The target is V-type ATP synthase subunit F from Bacillota.

Target sequence: MYKIGVVGDKDSILAFKALGIDVFPVLDSDEARKTVDTLAAKKYGVIFITEQVAKDLDETIERYNRELLPAIILIPNNQGTLNIGMQRINDNVEKAVGVNIL

Starting binder sequence: PSKKDRKELREAIKDLKKLIAEPGIEGLILTLLEGLAGNVIIGEKAEKKALKAIVTGEIIVDELIEVAKKKGKSKEFIEKLERIQEVLKRLN

All structures and outcomes described here are computed predictions, and none has been tested by experiment.

## Trial 1

The binder's aspartate 5 changes to glutamate, glycine 27 to glutamate and asparagine 39 to glutamine. Only Asn39 has steady contacts, hydrogen bonding to the backbone of target Ile72 and resting against Ile73. These substitutions likely make the design a tighter binder, and it becomes the parent, the design on which further trials build.

Gln39 keeps the same contacts, Glu27 reaches target Leu82, and Glu5 has no steady partner. The added contact may help, but the binder also shifts, so no single substitution can take the credit.

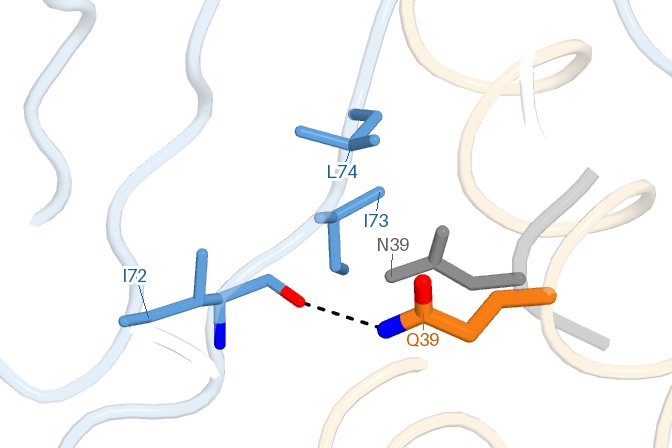
Asparagine 39 to glutamine, with the old side chain gray, the new one orange, and target Ile72, Ile73 and Leu74 blue. Only one of the repeated predictions is pictured each time, with dashes for its possible hydrogen bonds; the text goes by what most predictions agree on, which may be fewer bonds.

## Trial 2

In the binder's second helix, glutamate 27 changes to tryptophan, leucine 28 to valine and leucine 30 to valine. Glu27 touches target Leu82, Leu28 covers target Ala15, Phe16, Leu19 and Leu82, and Leu30 has no steady contact. In a word, the prediction is worse, so the parent stays.

Trp27 only grazes target Gln79, and Val28 retains just Phe16 and Leu19. Reduced packing may be responsible, as may placing two β-branched valines in a helix.

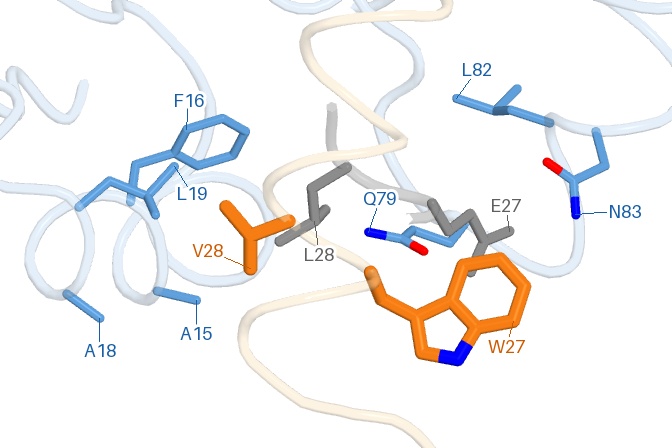
Leucine 28 to valine and glutamate 27 to tryptophan, with target Phe16, Leu19, Gln79 and Leu82.

## Trial 3

Lysine 17 changes to valine, isoleucine 42 to phenylalanine and lysine 49 to phenylalanine. Only the loop residue Lys49 steadily touches the target, at Asn65. The variant is expected to lose affinity relative to the parent and is dropped.

Val17 meets target Ile101 and Leu102, but neither phenylalanine finds a partner. The binder moves and gives up some contacts with target Ala15, Phe16 and Leu19, which may outweigh the gain.

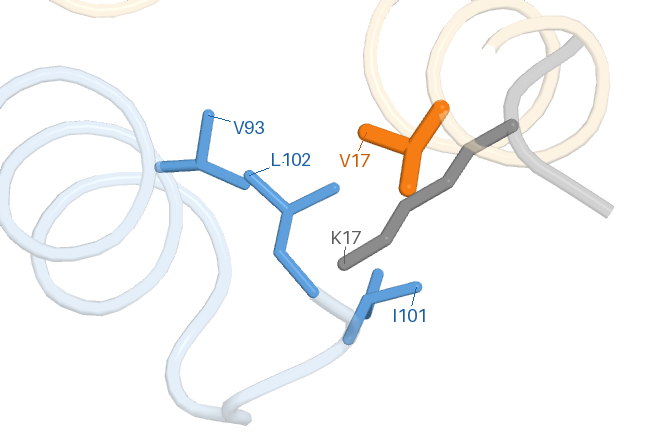
Lysine 17 to valine near target Val93, Ile101 and Leu102, with the parent overlaid on the new pose.

## Trial 4

Lysine 48 changes to threonine and lysine 52 to leucine. Lys48, in a loop, brushes target Asn65. Lys52, in the third helix, hydrogen bonds to the backbone of target Tyr64, Glu67 and Pro70 and lies against Leu68 and Ala71. The predicted binding outlook is strongly negative, and the parent is kept.

Thr48 touches target Leu68, while Leu52 ends up at target Tyr2 in a shifted pose. Lysine's ammonium group can donate hydrogen bonds to several backbone carbonyls at once. Leucine's side chain cannot, so an anchor is probably lost.

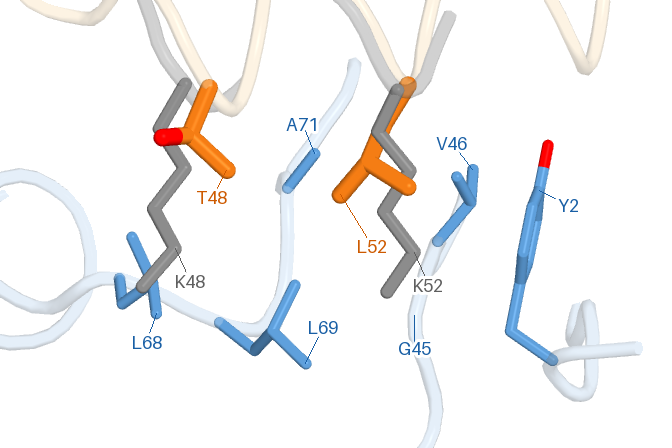
Lysine 52 to leucine and lysine 48 to threonine near target Tyr2 and Leu68, with the parent overlaid on the new pose.

## Trial 5

Isoleucine 29 changes to leucine, lysine 48 to threonine and lysine 52 to tryptophan. Ile29 touches target Leu19, Lys48 skims target Asn65, and Lys52 holds the target backbone around Glu67. Calculations indicate that this set strongly disfavors complex formation, so it is discarded.

The variant cannot be placed reliably on the target, leaving no new contacts to interpret. Losing the Lys52 hydrogen bonds is again a plausible cause, although Thr48 is also shared with trial 4.

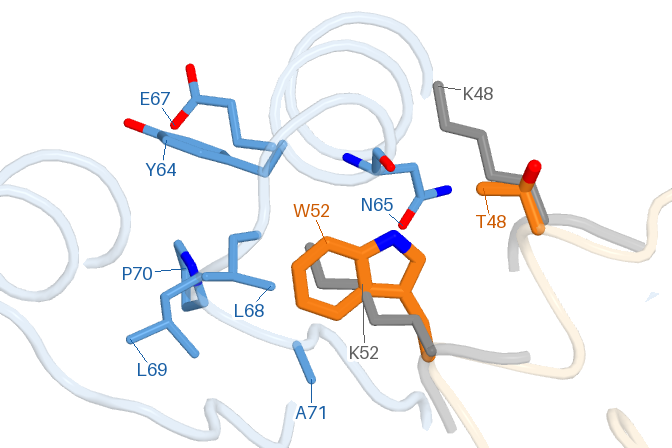
Lysine 52 to tryptophan and lysine 48 to threonine, overlaid on the parent's pose near target Tyr64, Glu67 and Pro70.

## Trial 6

Lysine 17 changes to tryptophan, threonine 31 to tryptophan and leucine 32 to tyrosine. Lys17 has no steady contact. Thr31 and Leu32 share target Phe16 and Ile75, and also touch Pro76 and Phe48, respectively. The predicted effect is weaker binding, and the parent stands.

Trp17 reaches target Asn90 and Leu102, and Trp31 keeps threonine's partners, but Tyr32 disengages. This hydrophobic patch may accommodate leucine more easily than a larger ring bearing a hydroxyl.

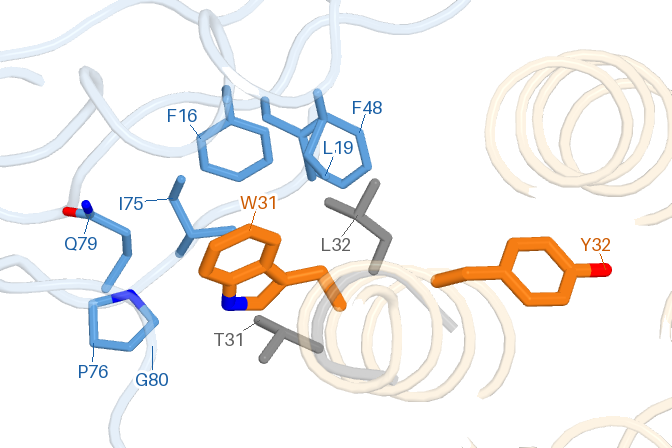
Threonine 31 to tryptophan and leucine 32 to tyrosine, with target Phe16, Phe48, Ile75 and Pro76.

## Trial 7

Leucine 28 changes to proline, lysine 52 to alanine and lysine 71 to histidine. Leu28 sits on target Ala15, Phe16, Leu19 and Leu82, Lys52 bonds to the target backbone, and Lys71 grazes target Ala18. The modelled result is a much looser binder, which is not kept.

Pro28 retains all of leucine's partners except Leu82, and His71 remains marginal, whereas Ala52 has no steady contact. Position 48 is unchanged this time, which strengthens the inference that Lys52 matters.

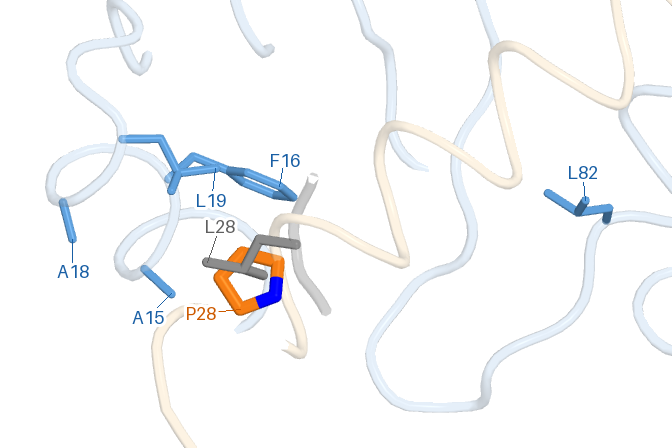
Leucine 28 to proline, with target Ala15, Phe16, Leu19 and Leu82.

## Trial 8

Lysine 17 changes to isoleucine, glutamine 39 to asparagine and valine 67 to phenylalanine. Lys17 has no steady partner, Gln39 engages target Ile72 and Ile73, and Val67 touches target Leu19. The computed verdict, in a word, is worse, and the parent remains.

Ile17 finds target Ile101 and Phe67 stays on Leu19, but the shorter Asn39 lacks the backbone hydrogen bond. Binder Leu32 also leaves target Phe16 and Ile75, so the shifted fit may cost more than it adds.

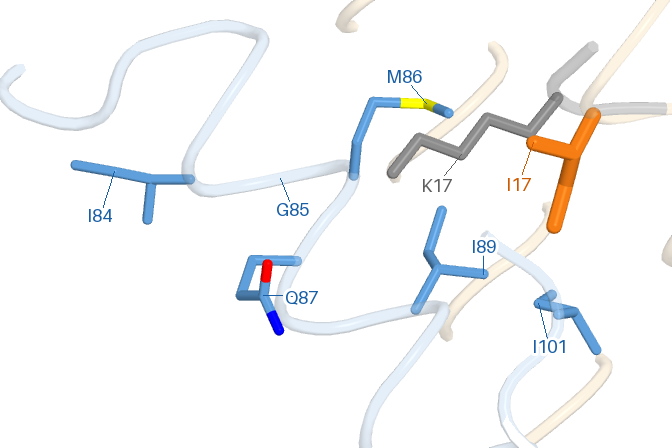
Lysine 17 to isoleucine, with target Met86, Ile89 and Ile101.

## Trial 9

Arginine 10 changes to lysine and threonine 31 to isoleucine. Arg10 makes no steady contact, while Thr31 lies against target Phe16, Ile75 and Pro76. Predicted affinity is on a par with the parent, which is retained.

Lys10 is likewise unengaged, and Ile31 keeps target Phe16 and Ile75. Threonine and isoleucine are both β-branched and probably fill this space similarly.

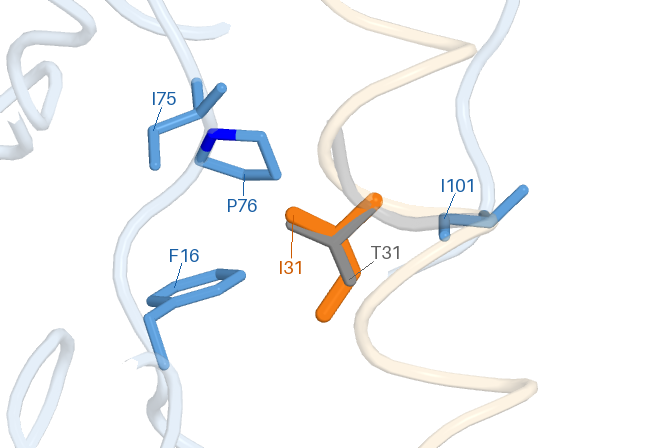
Threonine 31 to isoleucine, with target Phe16, Ile75 and Pro76.

## Trial 10

Isoleucine 13 changes to glutamate in the first helix, and glutamate 34 to proline in the second. Neither original residue steadily touches the target in the parent. The computed binding outlook is negative, so neither substitution is kept.

Pro34 meets target Ile89, but the binder shifts and its Gln39 loses the bond to target Ile72. A mid-helix proline, or a charge replacing a hydrophobic residue, could disturb the binder's own fold.

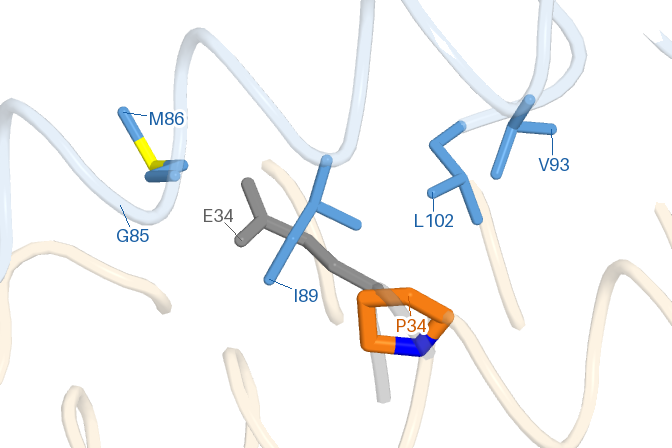
Glutamate 34 to proline, with target Met86, Ile89 and Val93.

## Trial 11

Leucine 28 changes to proline, lysine 45 to arginine and isoleucine 84 to threonine. Leu28 contacts target Ala15, Phe16, Leu19 and Leu82, and the other two have no steady partners. Calculations indicate that this combination strongly favors complex formation, and it becomes the parent.

Pro28 stays on the target helix, while Arg45 hydrogen bonds to the backbone of target Ile101 and lies along Ile101 and Leu102. Thr84 remains unengaged. In the shifted pose, binder Ile41 also reaches target Leu102, and binder Leu32 trades target Phe16 and Ile75 for Ile21. A new hold on the target's C-terminus may explain the gain, though no substitution is isolated. Pro28 now looks an unlikely cause of the loss in trial 7.

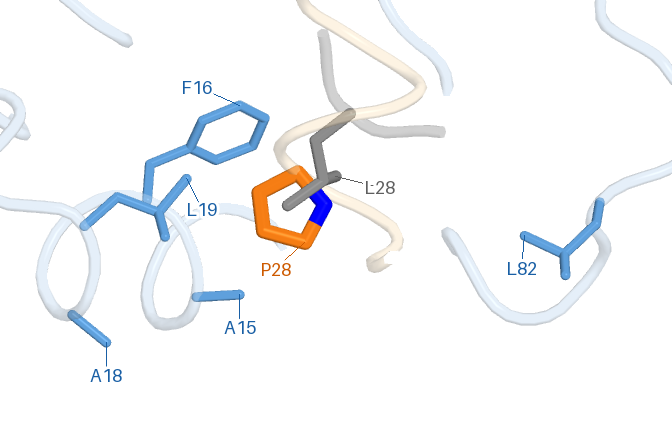
Leucine 28 to proline, beside target Ala15, Phe16, Ala18 and Leu19.

## Trial 12

Leucine 30 changes to phenylalanine and valine 67 to threonine. Leu30 lacks a steady contact, and Val67 rests on target Leu19. Binding is expected to get neither stronger nor weaker, so the parent stays.

Phe30 picks up target Leu82, and Thr67, close to valine in shape, keeps Leu19. Contacts lost elsewhere, with target Ile89 and Val97, may offset the addition.

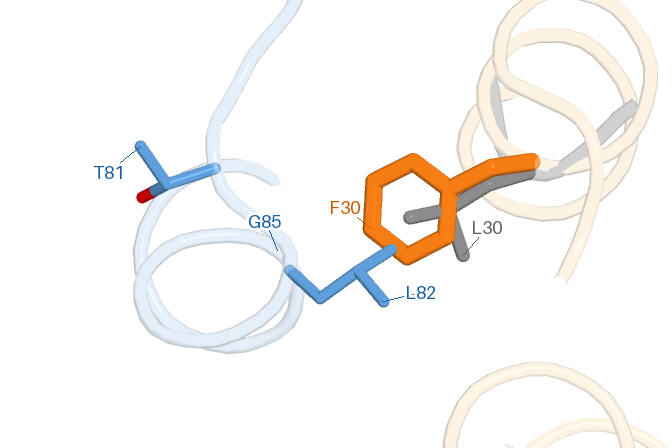
Leucine 30 to phenylalanine, with target Thr81, Leu82 and Gly85.

## Trial 13

Threonine 31 changes to isoleucine and arginine 45 to lysine. Thr31 touches target Phe16 and Ile75, while Arg45 holds target Ile101 and Leu102. The pair is predicted to make the binder neither tighter nor looser and is not adopted.

Ile31 adds target Pro76, and Lys45 keeps arginine's packing without its hydrogen bond. That bond alone therefore seems unlikely to explain the gain in trial 11.

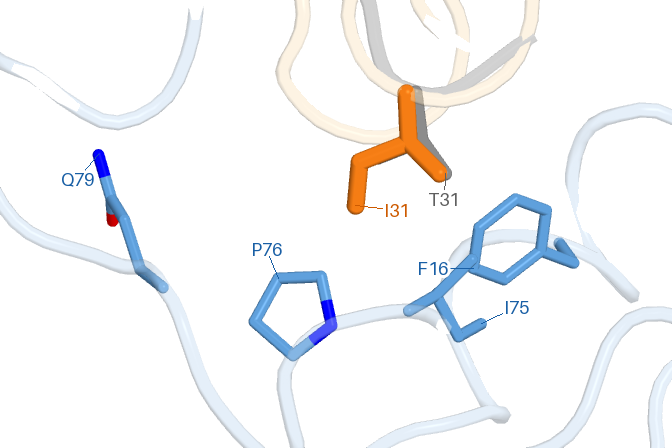
Threonine 31 to isoleucine, with target Phe16, Ile75, Pro76 and Gln79.

## Trial 14

In the third helix, leucine 51 changes to glutamate, isoleucine 60 to phenylalanine and aspartate 62 to phenylalanine. Leu51 touches target Leu68, Ile60 touches target Val46, and Asp62 skims target Met1. In brief, the prediction is much worse, and the parent is kept.

Glu51 and Phe62 have no steady contacts, while Phe60 meets target Ile4, Ile21 and Phe48 in a shifted pose. Glutamate is probably a poor partner for target Leu68, and the ring at position 60 may push the binder out of place.

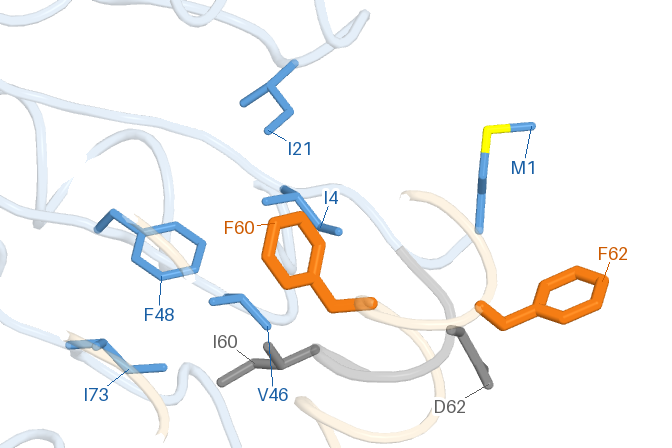
Isoleucine 60 to phenylalanine and aspartate 62 to phenylalanine, with target Met1, Ile4, Ile21, Val46 and Phe48.

## Trial 15

Isoleucine 41 changes to leucine, isoleucine 42 to threonine and arginine 45 to phenylalanine. On the target, Ile41 touches Leu102, Ile42 touches Val93 and Val97, and Arg45 holds Ile101 and Leu102. The variant is expected to match the parent in affinity and does not replace it.

Leu41 moves to target Ile89 and Val93, Thr42 only brushes Val93, and Phe45 rests on Ile101. This part of the target appears to accept several packing arrangements.

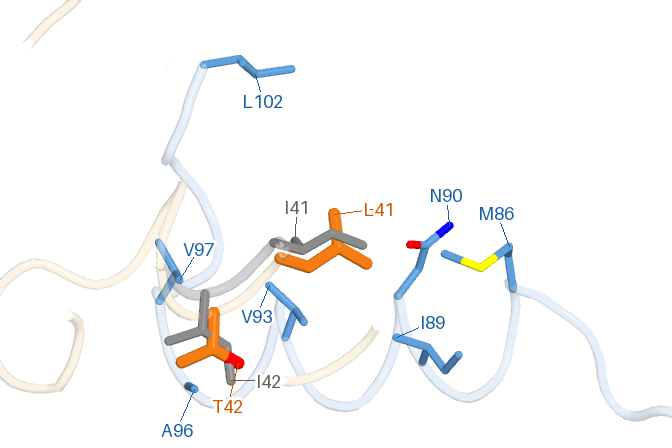
Isoleucine 41 to leucine and isoleucine 42 to threonine, with target Ile89, Val93, Val97 and Leu102.

## Trial 16

Alanine 37 changes to leucine and alanine 50 to proline. Ala37 touches target Ile89, while Ala50, in the loop before the third helix, has no steady contact. The predicted binding outlook is positive, and this variant becomes the parent.

Neither new residue steadily touches the target, although binder Val55 gains target Leu69. The contacts do not readily explain the result. Proline might stiffen the loop leading to binder Lys52.

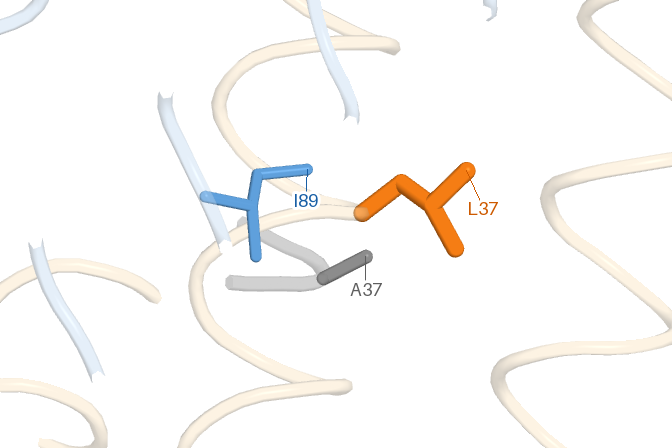
Alanine 37 to leucine, with target Ile89.

## Trial 17

Isoleucine 42 changes to valine and lysine 71 to leucine. In this parent, Ile42 has no steady partner and Lys71 lies on target Leu19. Calculations indicate that the pair is neutral toward complex formation, so the parent stands.

Val42 reaches target Val97, and Leu71 keeps Leu19, probably replacing the packing of lysine's aliphatic stem. Binder Arg45 lets go of target Ile101, again suggesting that its hydrogen bond is dispensable.

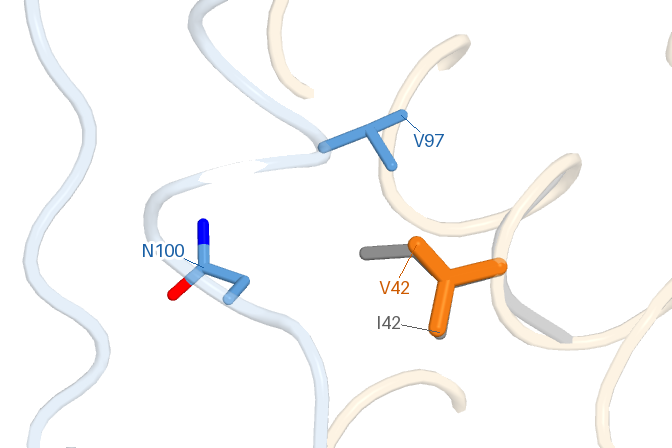
Isoleucine 42 to valine near target Val97 and Asn100, with the parent overlaid on the new pose.

## Trial 18

Arginine 10 changes to lysine and glutamate 44 to lysine. Neither helical position has a steady target contact. Predicted binding gets neither stronger nor weaker, and the parent remains.

Both lysines stay clear of the target, which probably explains why even a charge reversal is tolerated.

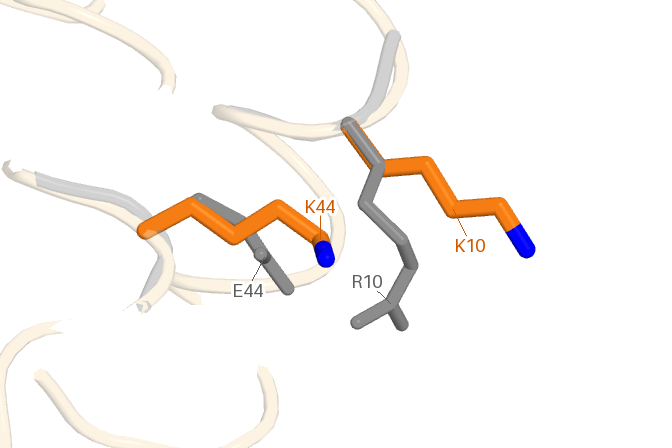
Arginine 10 to lysine and glutamate 44 to lysine, with the parent overlaid on the new pose and no target residue near enough to draw.

## Trial 19

Glutamate 27 changes to glutamine and isoleucine 60 to tyrosine. Glu27 now touches target Gln79, and Ile60 sits on target Val46. These substitutions are predicted to make a looser binder and are dropped.

Gln27 disengages, while Tyr60 keeps target Val46 and adds Phe48. Elsewhere, binder Lys52 loses its bond to target Tyr64, and binder Thr31 leaves target Ile75. As in trial 14, a ring at position 60 may gain local contact at the expense of the wider fit.

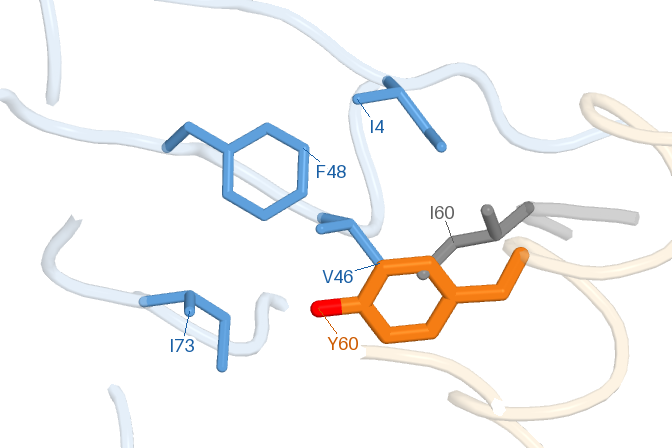
Isoleucine 60 to tyrosine, with target Ile4, Val46, Phe48 and Ile73.

## The final design

The best design comes from trial 16 and is predicted to bind far better than the start. It carries Glu5, Glu27 and Gln39 from trial 1, Pro28, Arg45 and Thr84 from trial 11, and Leu37 and Pro50 from trial 16.

Final binder sequence: PSKKERKELREAIKDLKKLIAEPGIEEPILTLLEGLLGQVIIGERAEKKPLKAIVTGEIIVDELIEVAKKKGKSKEFIEKLERTQEVLKRLN

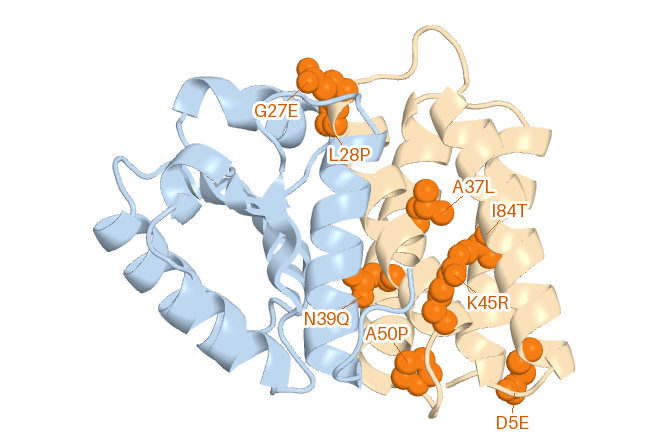
The final complex, with the target pale blue, the binder pale orange and side chains that differ from the start as orange spheres.

## What the target wants

The predictions most clearly favor lysine at binder position 52, donating hydrogen bonds to the backbone of target Tyr64, Glu67, Leu68 and Pro70. Every variant replacing it fares far worse, though each carries other substitutions too.

Around this anchor, they favor mostly compact, nonpolar side chains. On the binder's second helix, Pro28 covers target Ala15, Phe16 and Leu19, threonine or isoleucine at 31 meets target Phe16 and Ile75, and Leu32 meets target Ile21 and Phe48. On the third, Leu51, Val55 and Thr56 line target Leu68, Leu69 and Ala71, Ile59 and Ile60 cover target Val46, and Val67 and Lys71 rest on target Leu19. Binder positions 41 and 45 add packing near the target's C-terminus, where the exact side chain seems to matter less.

The predictions argue against aromatic rings at binder positions 32 and 60, glutamate at 51, proline at 34 and hydrophobic residues at 17, all judged from combined substitutions. These variants gain new contacts but lose established ones, so an added contact is best weighed against what happens across the whole interface.